# Changing a nanobody against a TfoX N-terminal domain-containing protein

Target, a TfoX N-terminal domain-containing protein: MLDESITSEERFAVLVGELLSYPGVTPPADGRQAKKGFGASGLKVHDKIFAMLTRGRLIVKLPKARVDELVVSGDGERFDPRKNGRLMKEWLVLEPTSQIEWLALAREALAFVSAQH

Starting nanobody: EVQLVESGGGVVQPGGSLRLSCAASGFTLGSYNMYWYRQAAGIERELIASIFKTGYTFYVKSVKGRFTISRDNSENTMYLQMNSLRAEDTGLYYCAKFKGSAAGIPLRGIRENMYWGQGTLVTVSS

Folding the sequences together gives this model.
Amino acid sequence: MLDESITSEERFAVLVGELLSYPGVTPPADGRQAKKGFGASGLKVHDKIFAMLTRGRLIVKLPKARVDELVVSGDGERFDPRKNGRLMKEWLVLEPTSQIEWLALAREALAFVSAQH
Amino acid sequence: EVQLVESGGGVVQPGGSLRLSCAASGFTLGSYNMYWYRQAAGIERELIASIFKTGYTFYVKSVKGRFTISRDNSENTMYLQMNSLRAEDTGLYYCAKFKGSAAGIPLRGIRENMYWGQGTLVTVSS
Repeated sequence: MLDESITSEERFAVLVGELLSYPGVTPPADGRQAKKGFGASGLKVHDKIFAMLTRGRLIVKLPKARVDELVVSGDGERFDPRKNGRLMKEWLVLEPTSQIEWLALAREALAFVSAQH
Repeated sequence: EVQLVESGGGVVQPGGSLRLSCAASGFTLGSYNMYWYRQAAGIERELIASIFKTGYTFYVKSVKGRFTISRDNSENTMYLQMNSLRAEDTGLYYCAKFKGSAAGIPLRGIRENMYWGQGTLVTVSS
């Protein structure tokens, strides 16, 4: 079996293409339209970010209990956007080696954030 | 039967331009997310650009600003305009489409669940 190396960019592109068909989902901002700040280049539903790709890592917004599960299983870590030890409770940074399907996890995030609308 | 036929490859000097075409048959191209990949010698195929059925385009960092993906739904054809070509752009260029929906397909199985063309060769040499 050939070892297939799929880049984080390829994984995220497929995820974006599949999720753009959902009501209220808008694409990540490109460089010429990007606004500064946290989550400015993320995939949004009703203007709220639920998924983004940063430095090769998928970052998704999930319920706290779900984030806790995935940290315990070794599939991710809590997001620390300022790298100062203040961990966000509802954001998961997925481990690059995790076997969790990105599209499935992003669909969970879409559902969670959509329910807040 | 789904078929994808790439054309427009050739030999060009660094800084030059080429326009690739992907003629599709057996499906309506504008109704699906479409992808351009390239393969350099000794390397696995890599995604370089996508045009989604919504019209949104995505580019990997190495080609963004130099390549432009587009489509003409009346011709059922996708294009890749490649400007400011570099030696590292040399390779075999493929267009691709998922056989069905990507929902439920494992990410490590993405390429196995695509239809591919035969590729068109781009050589950038001085």

The site centers on a target helix, where A13, V14, V16, G17 and L20 form a nonpolar face flanked by acidic E9, E10 and E18. Every structure and outcome here comes from computation, with nothing measured in an assay.

Numbering is sequential along each chain rather than by an antibody scheme, and residues are the binder's unless marked as the target's. Each trial modifies the incumbent, the best design so far.

## Trial 1: T54N, R108G

Q: T54 (CDR2) grazes target L20, and R108 (CDR3) grazes target I6. Is my colleague right that T54N with R108G weakens predicted binding?

A: Yes, so the starting design stays. The variant cannot be placed reliably. Asparagine may be too polar beside leucine, or glycine may loosen CDR3.

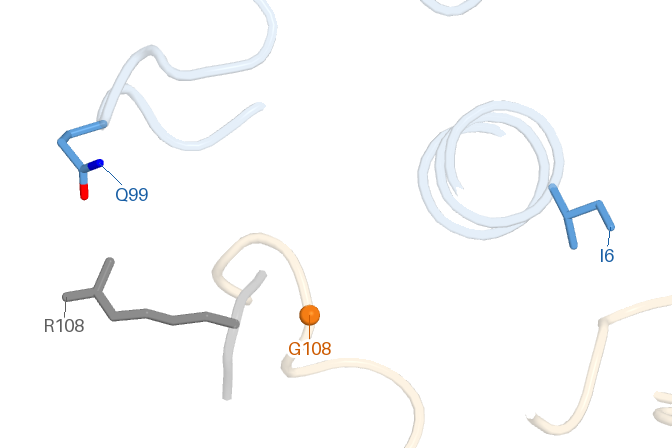
R108G near target I6 and Q99, with the old side chain gray, the new orange and target residues blue. Dashes in these pictures mark polar contacts in a single prediction; a bond that most other predictions lack is treated as absent in the text.

## Trial 2: N33F, R108L

Q: N33 (CDR1) rests on target G17 and hydrogen-bonds to its backbone, while R108 skims target I6. Is predicted binding better, worse or the same with N33F and R108L?

A: Far worse, and no dependable pose emerges. Phenylalanine cannot make that hydrogen bond and may crowd the helix, though losing the arginine could also matter.

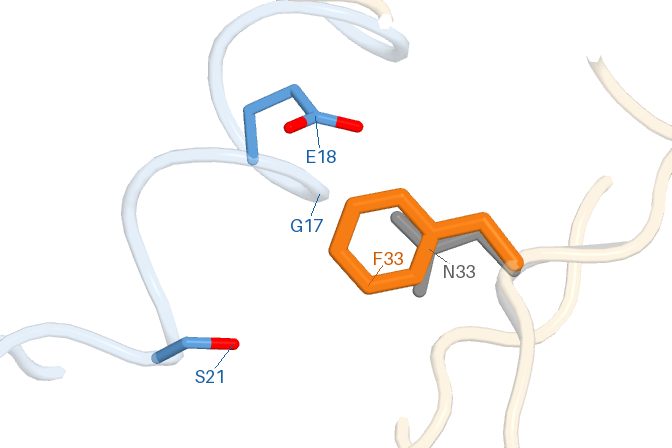
N33F, laid onto the earlier design's pose, with target G17, E18 and S21.

## Trial 3: K53L, A102G

Q: K53 (CDR2) brushes target S21, and A102 (CDR3) lies against target E18. True or false: K53L with A102G favors predicted binding.

A: False; it strongly disfavors modelled binding and leaves the pose uncertain. Glycine may cost a useful methyl contact and some loop rigidity, but its effect is inseparable from K53L's.

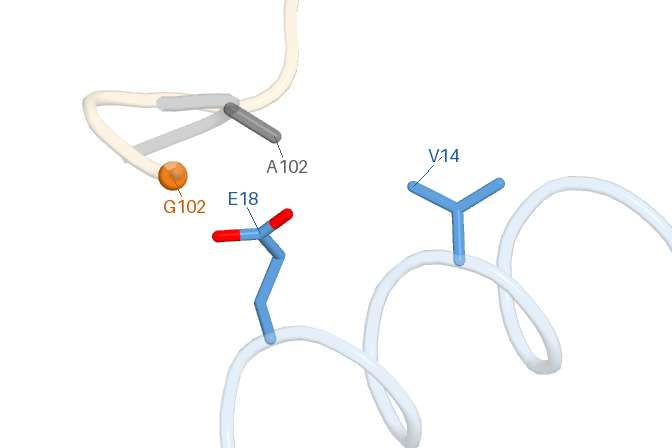
A102G with target V14 and E18.

## Trial 4: T54V, G104D

Q: T54 only grazes target L20, and G104 (CDR3) has no lasting contact. My colleague expects poorer binding from T54V with G104D. Do you agree?

A: No, predicted binding is stronger, and both changes carry forward. V54 packs against target L20, while D104 finds no steady partner. Replacing a hydroxyl with a methyl plausibly suits the leucine, although neither change is tested alone.

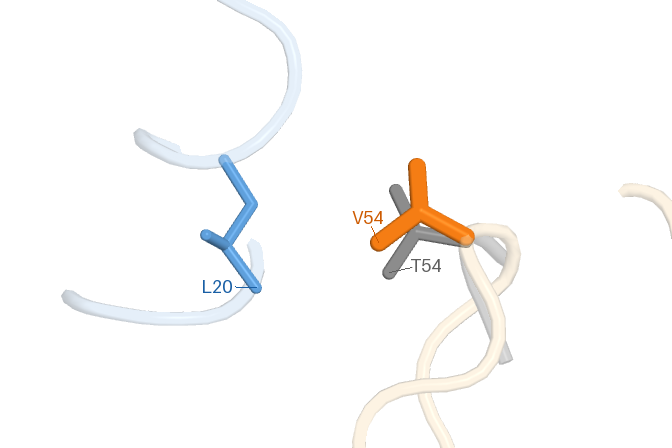
T54V with target L20.

## Trial 5: F98L, P106S

Q: In CDR3, F98 rests on target V14 and P106 just reaches target E101. Do F98L and P106S make predicted binding better, worse or the same?

A: Better, and this becomes the incumbent. S106 hydrogen-bonds to target E101, while L98 only skims target V14 and E18. L107 gains packing against target L15, and R111 against target E10. The new bond and a resettled loop may outweigh the lighter contact at 98.

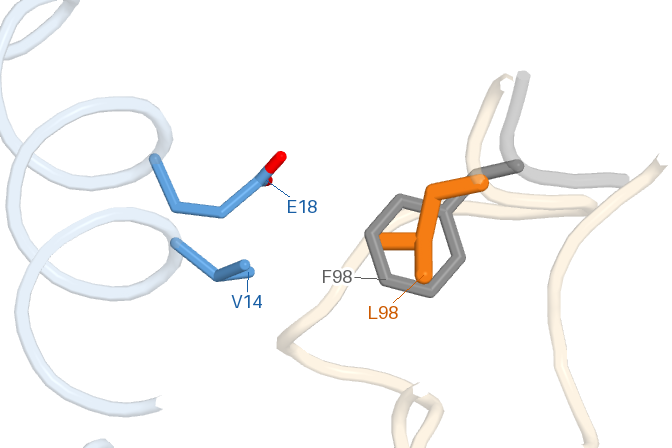
F98L with target V14 and E18.

## Trial 6: Y35I, F52L, L98Y

Q: Y35 (CDR1) meets target V14, F52 (CDR2) covers target A13, V16, G17 and L20, and L98 skims target V14 and E18. True or false: Y35I, F52L and L98Y together favor predicted binding.

A: False; the prediction is far worse, with no trustworthy pose. Smaller aliphatic side chains may cover the helix less well than the rings at 35 and 52.

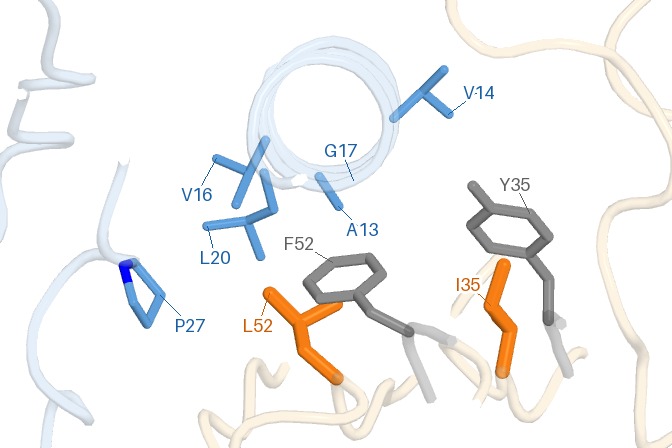
F52L and Y35I with target A13, V14, V16, G17, L20 and P27.

## Trial 7: Y56W, A102S, I110F

Q: Y56 (CDR2) lies on target L20 and P27, and I110 (CDR3) on target E10, R11 and V14. A102 meets target E18 through packing and a backbone hydrogen bond. Do Y56W, A102S and I110F weaken predicted binding, as my colleague thinks?

A: Yes, greatly. W56 keeps the same partners and S102 hydrogen-bonds to target E18, but F110 loses target R11, and R111 shifts its packing from target E10 to I6. The larger side chains may fit awkwardly, though these contacts hardly explain so large a drop.

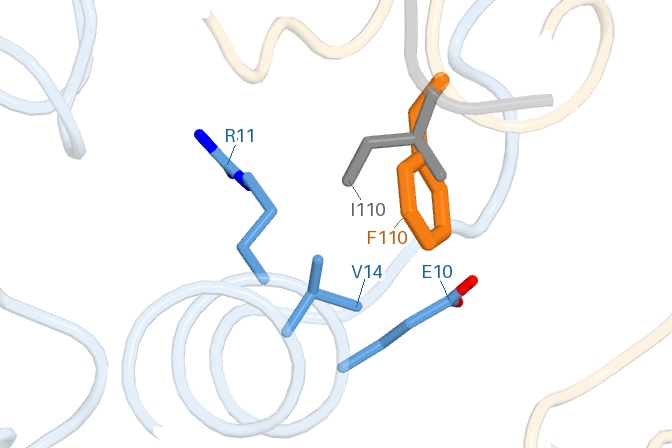
I110F with target E10, R11 and V14.

## Trial 8: Y35V, K53N, A103F

Q: Y35 sits against target V14, K53 brushes target S21, and A103 (CDR3) grazes target E18, L103 and R107. Is predicted binding better, worse or unchanged with Y35V, K53N and A103F?

A: Far worse, with no reliable placement. Valine may fall short of target V14, or phenylalanine may be too bulky at 103.

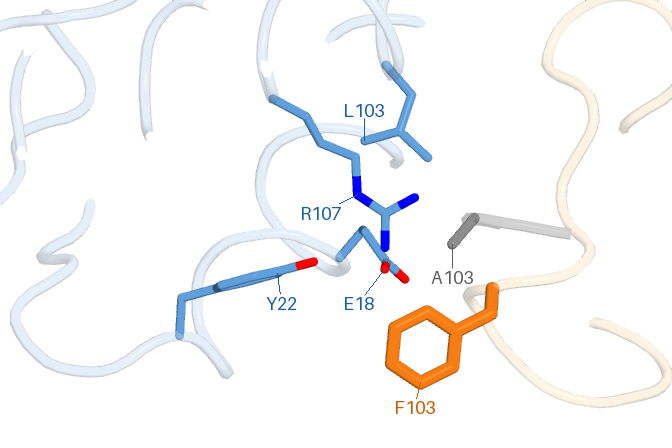
A103F with target E18, Y22, L103 and R107.

## Trial 9: V54T, L107Y

Q: V54 contacts target L20. L107 (CDR3) nestles against target R11, V14 and L15, its backbone hydrogen-bonding to target E101. True or false: V54T with L107Y favors predicted binding.

A: False; modelled binding weakens. T54 still meets target L20, and Y107 keeps the backbone bond but loses target V14 and L15. Leucine probably fits that nonpolar patch better, though restoring threonine may contribute.

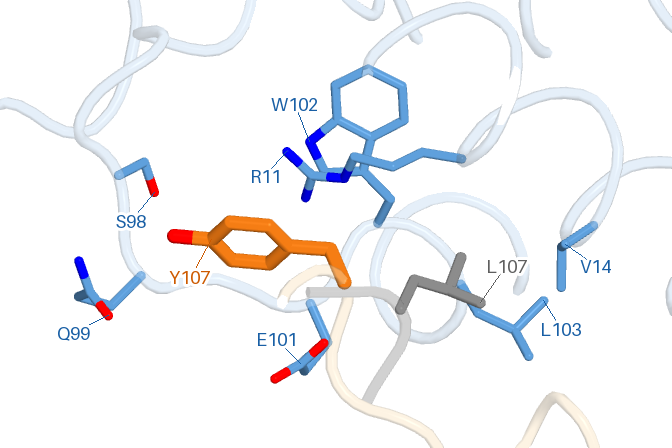
L107Y with target R11, V14, S98, Q99, E101, W102 and L103.

## Trial 10: A102S, I110F

Q: A102 contacts target E18, and I110 spans target E10, R11 and V14. My colleague expects A102S and I110F to weaken binding with Y56 retained. Is that so?

A: Yes, the prediction is worse. S102 hydrogen-bonds to target E18 and F110 keeps isoleucine's partners, so the contacts offer little explanation. The drop is smaller than in trial 7, suggesting that Y56W does additional harm there.

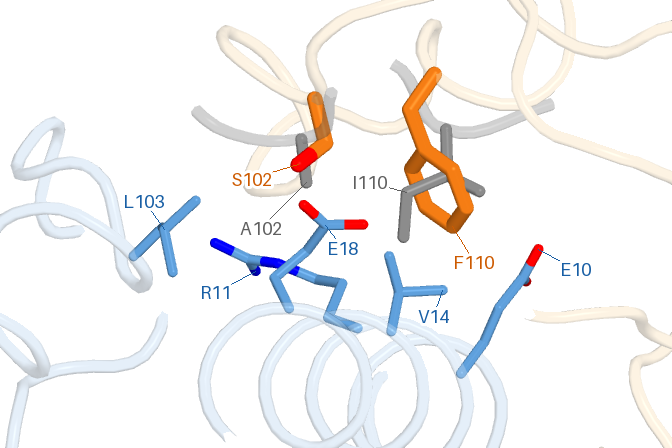
I110F and A102S with target E10, R11, V14, E18 and L103.

## Trial 11: I110K, R111D

Q: I110 lies across target E10, R11 and V14, and neighboring R111 forms a salt bridge with target E10. Do I110K and R111D improve, worsen or preserve predicted binding?

A: They worsen it. K110 takes over the salt bridge, D111 has no steady contact, and the pose shifts. S106 and L107 lose their hydrogen bonds to target E101. Aspartate is probably repelled by target E10, while lysine does not replace isoleucine's packing on target V14.

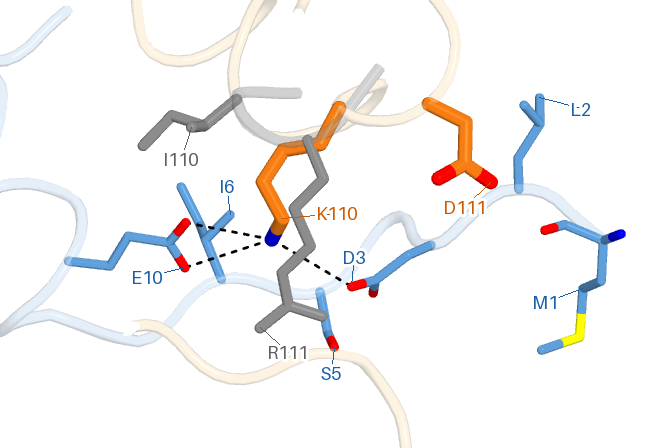
I110K and R111D, with the old binder laid onto the new pose, near target M1, L2, D3, S5, I6 and E10.

## Trial 12: A102Y, I110R

Q: A102 sits against target E18, and I110 against target E10, R11 and V14. True or false: A102Y with I110R favors predicted binding.

A: False; expected binding is far poorer, and the pose is unresolved. Tyrosine may overfill alanine's space, and arginine could bring a like charge beside target R11.

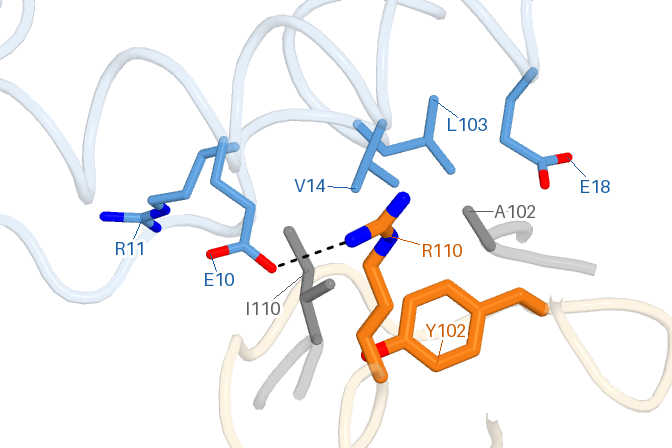
I110R and A102Y with target E10, R11, V14, E18 and L103.

## Trial 13: Y35F, F58M, S101R

Q: Y35 meets target V14, F58 (CDR2) rests on target A13, and S101 (CDR3) hydrogen-bonds to target E18. Is my colleague right to expect poorer binding from Y35F, F58M and S101R?

A: No, predicted binding strengthens, and all three changes join the incumbent. F35 keeps target V14, and M58 reaches target F12 and V16 as well as A13. R101 only brushes target E18, and K64 loses a salt bridge to target D30. Flexible methionine may follow the nonpolar face better than a rigid ring, but no variant isolates it.

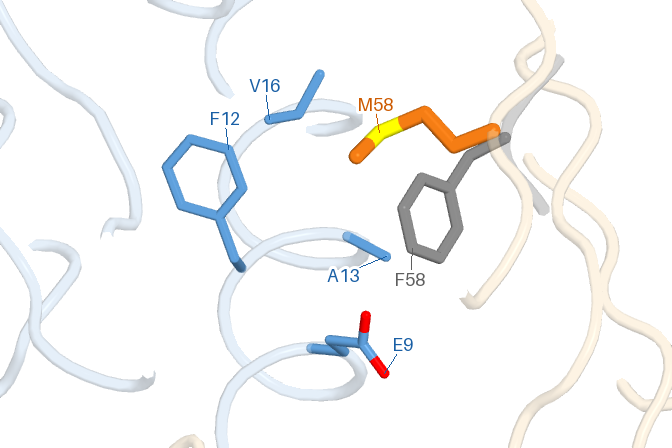
F58M with target E9, F12, A13 and V16.

## Trial 14: K53H, A102W, R108S

Q: K53 now lacks a steady partner, and A102 meets target E18. R108, though near positive target R11, bonds to target S98's backbone and forms a salt bridge with target E101. Is predicted binding better, worse or the same with K53H, A102W and R108S?

A: Worse. H53 gains target L20 and S21, but W102 merely grazes target E18, and S108 target D3 and I6. S106 also loses its bond to target E101. Lost polar links or tryptophan's bulk could be responsible.

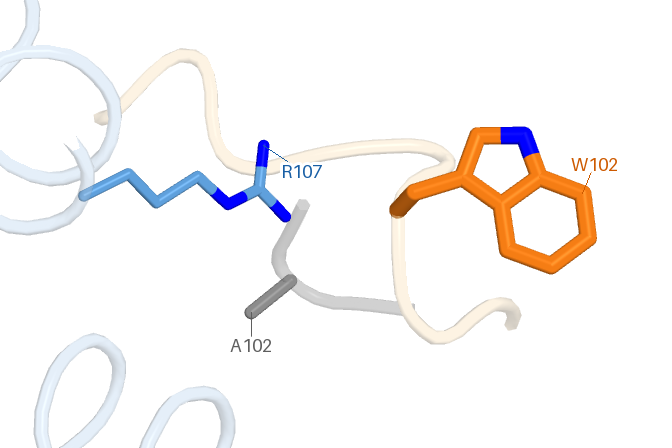
A102W near target R107, with the old binder laid onto the new pose.

## Trial 15: F52A, R108I

Q: F52 covers target A13, V16, G17 and L20, while R108 links to target S98 and E101. True or false: F52A with R108I favors predicted binding.

A: False; computed binding declines. A52 scarcely reaches target G17 and L20, and I108 only skims target R11. M58 loses target F12, and L107 loses target L15. Both reduced helix coverage and the missing salt bridge are plausible causes.

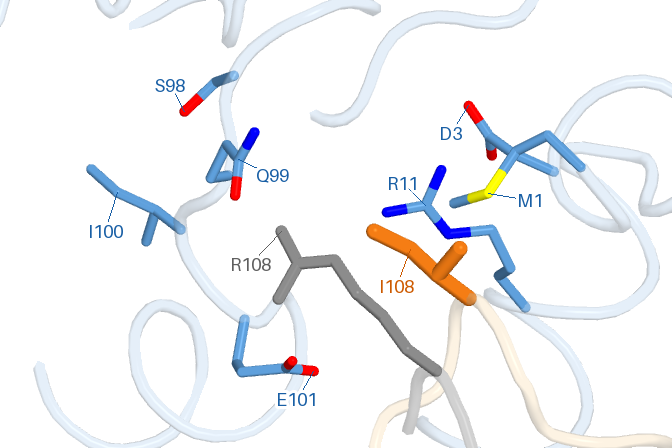
R108I with target M1, D3, R11, S98, Q99, I100 and E101.

## Trial 16: T57P, R101S, I110L

Q: T57 (CDR2) has no lasting contact, R101 brushes target E18, and I110 spans target E10, R11 and V14. My colleague expects T57P, R101S and I110L to weaken binding. What is your opinion?

A: The prediction agrees. P57 and S101 engage the target no more than their predecessors, while L110 loses target R11. S106's bond to target E101 and L107's contact with target L15 also disappear. Isoleucine's branching may help position CDR3, or proline may strain CDR2.

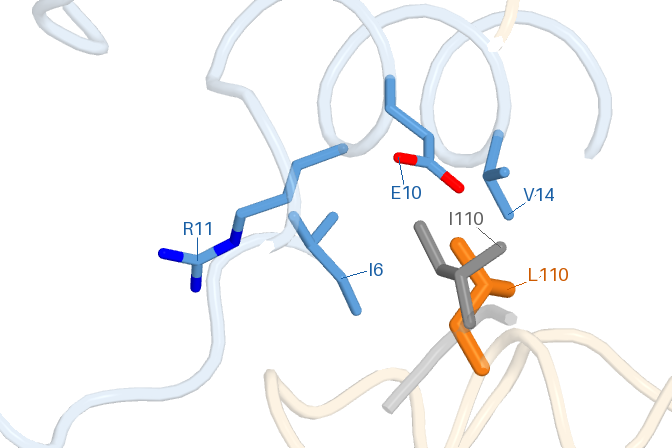
I110L with target I6, E10, R11 and V14.

## Trial 17: F52I, A103S

Q: F52 lies over target A13, V16, G17 and L20, and A103 grazes target E18, L103 and R107. Do F52I and A103S leave predicted binding better, worse or the same?

A: Far worse. I52 retains only target G17, while S103 keeps alanine's light contacts. The lost ring is the likelier cause, since glycine leaves a flat patch on a helix where an aromatic face can lie, though A103S cannot be excluded.

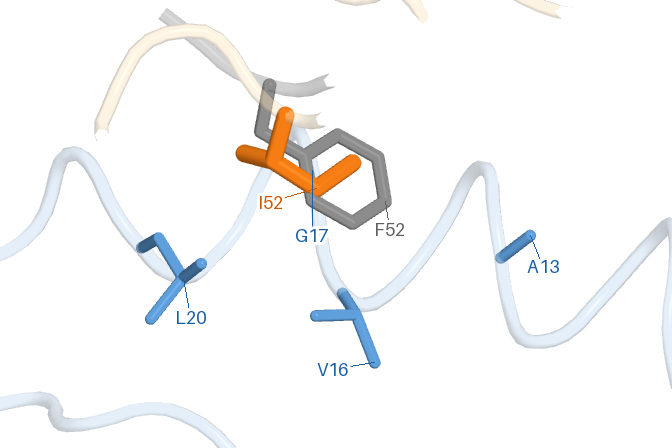
F52I with target A13, V16, G17 and L20.

## Trial 18: N33S, L98K

Q: N33 rests on target G17, and L98 skims target V14. True or false: N33S with L98K favors predicted binding.

A: False; modelled binding falls, and the incumbent stays. S33 hardly reaches target G17, while K98 packs against target V14. Y56 loses a hydrogen bond to target P28's backbone, and L107 loses target R11. Serine may be too short, or a charge may be costly beside valine.

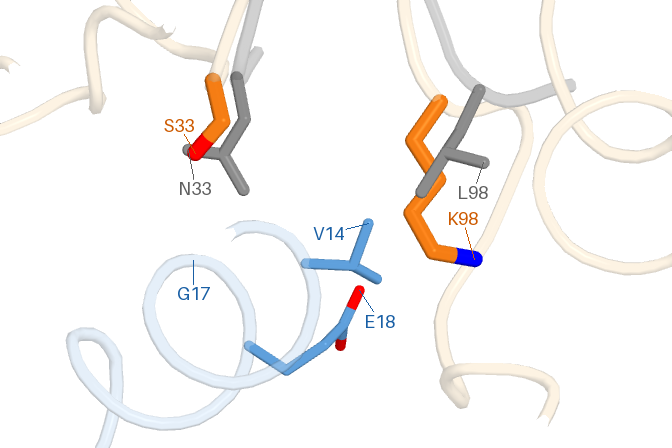
L98K and N33S with target V14, G17 and E18.

## What this target wants

The overall best is the trial 13 design, which carries Y35F, T54V, F58M, F98L, S101R, G104D and P106S. It is predicted to bind far better than the start, through a confidently modelled interface.

Final nanobody: EVQLVESGGGVVQPGGSLRLSCAASGFTLGSYNMFWYRQAAGIERELIASIFKVGYTMYVKSVKGRFTISRDNSENTMYLQMNSLRAEDTGLYYCAKLKGRAADISLRGIRENMYWGQGTLVTVSS

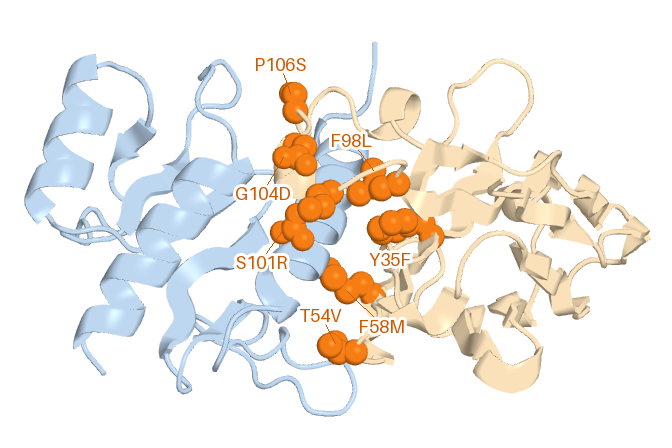
The whole final complex, with the target pale blue, the binder pale orange and side chains that differ from the start as orange spheres.

The predictions favor nonpolar coverage of the target helix. F52 lays its ring over target A13, V16, G17 and L20, flanked by M58, V54 and Y56. F35, L107 and I110 surround target V14, while N33 fits against target G17 and small A102 beside target E18.

Around that core, they favor polar partners for the acidic residues: Y37 and R111 for target E10, and S106 and R108 for target E101.

They disfavor designs that remove the ring at 35 or 52, replace alanine at 102, put aromatics at 107 or 110, add charge at 98 or 110, or give up arginine at 108 or 111. Because every trial combines changes, these preferences for individual positions remain inferences.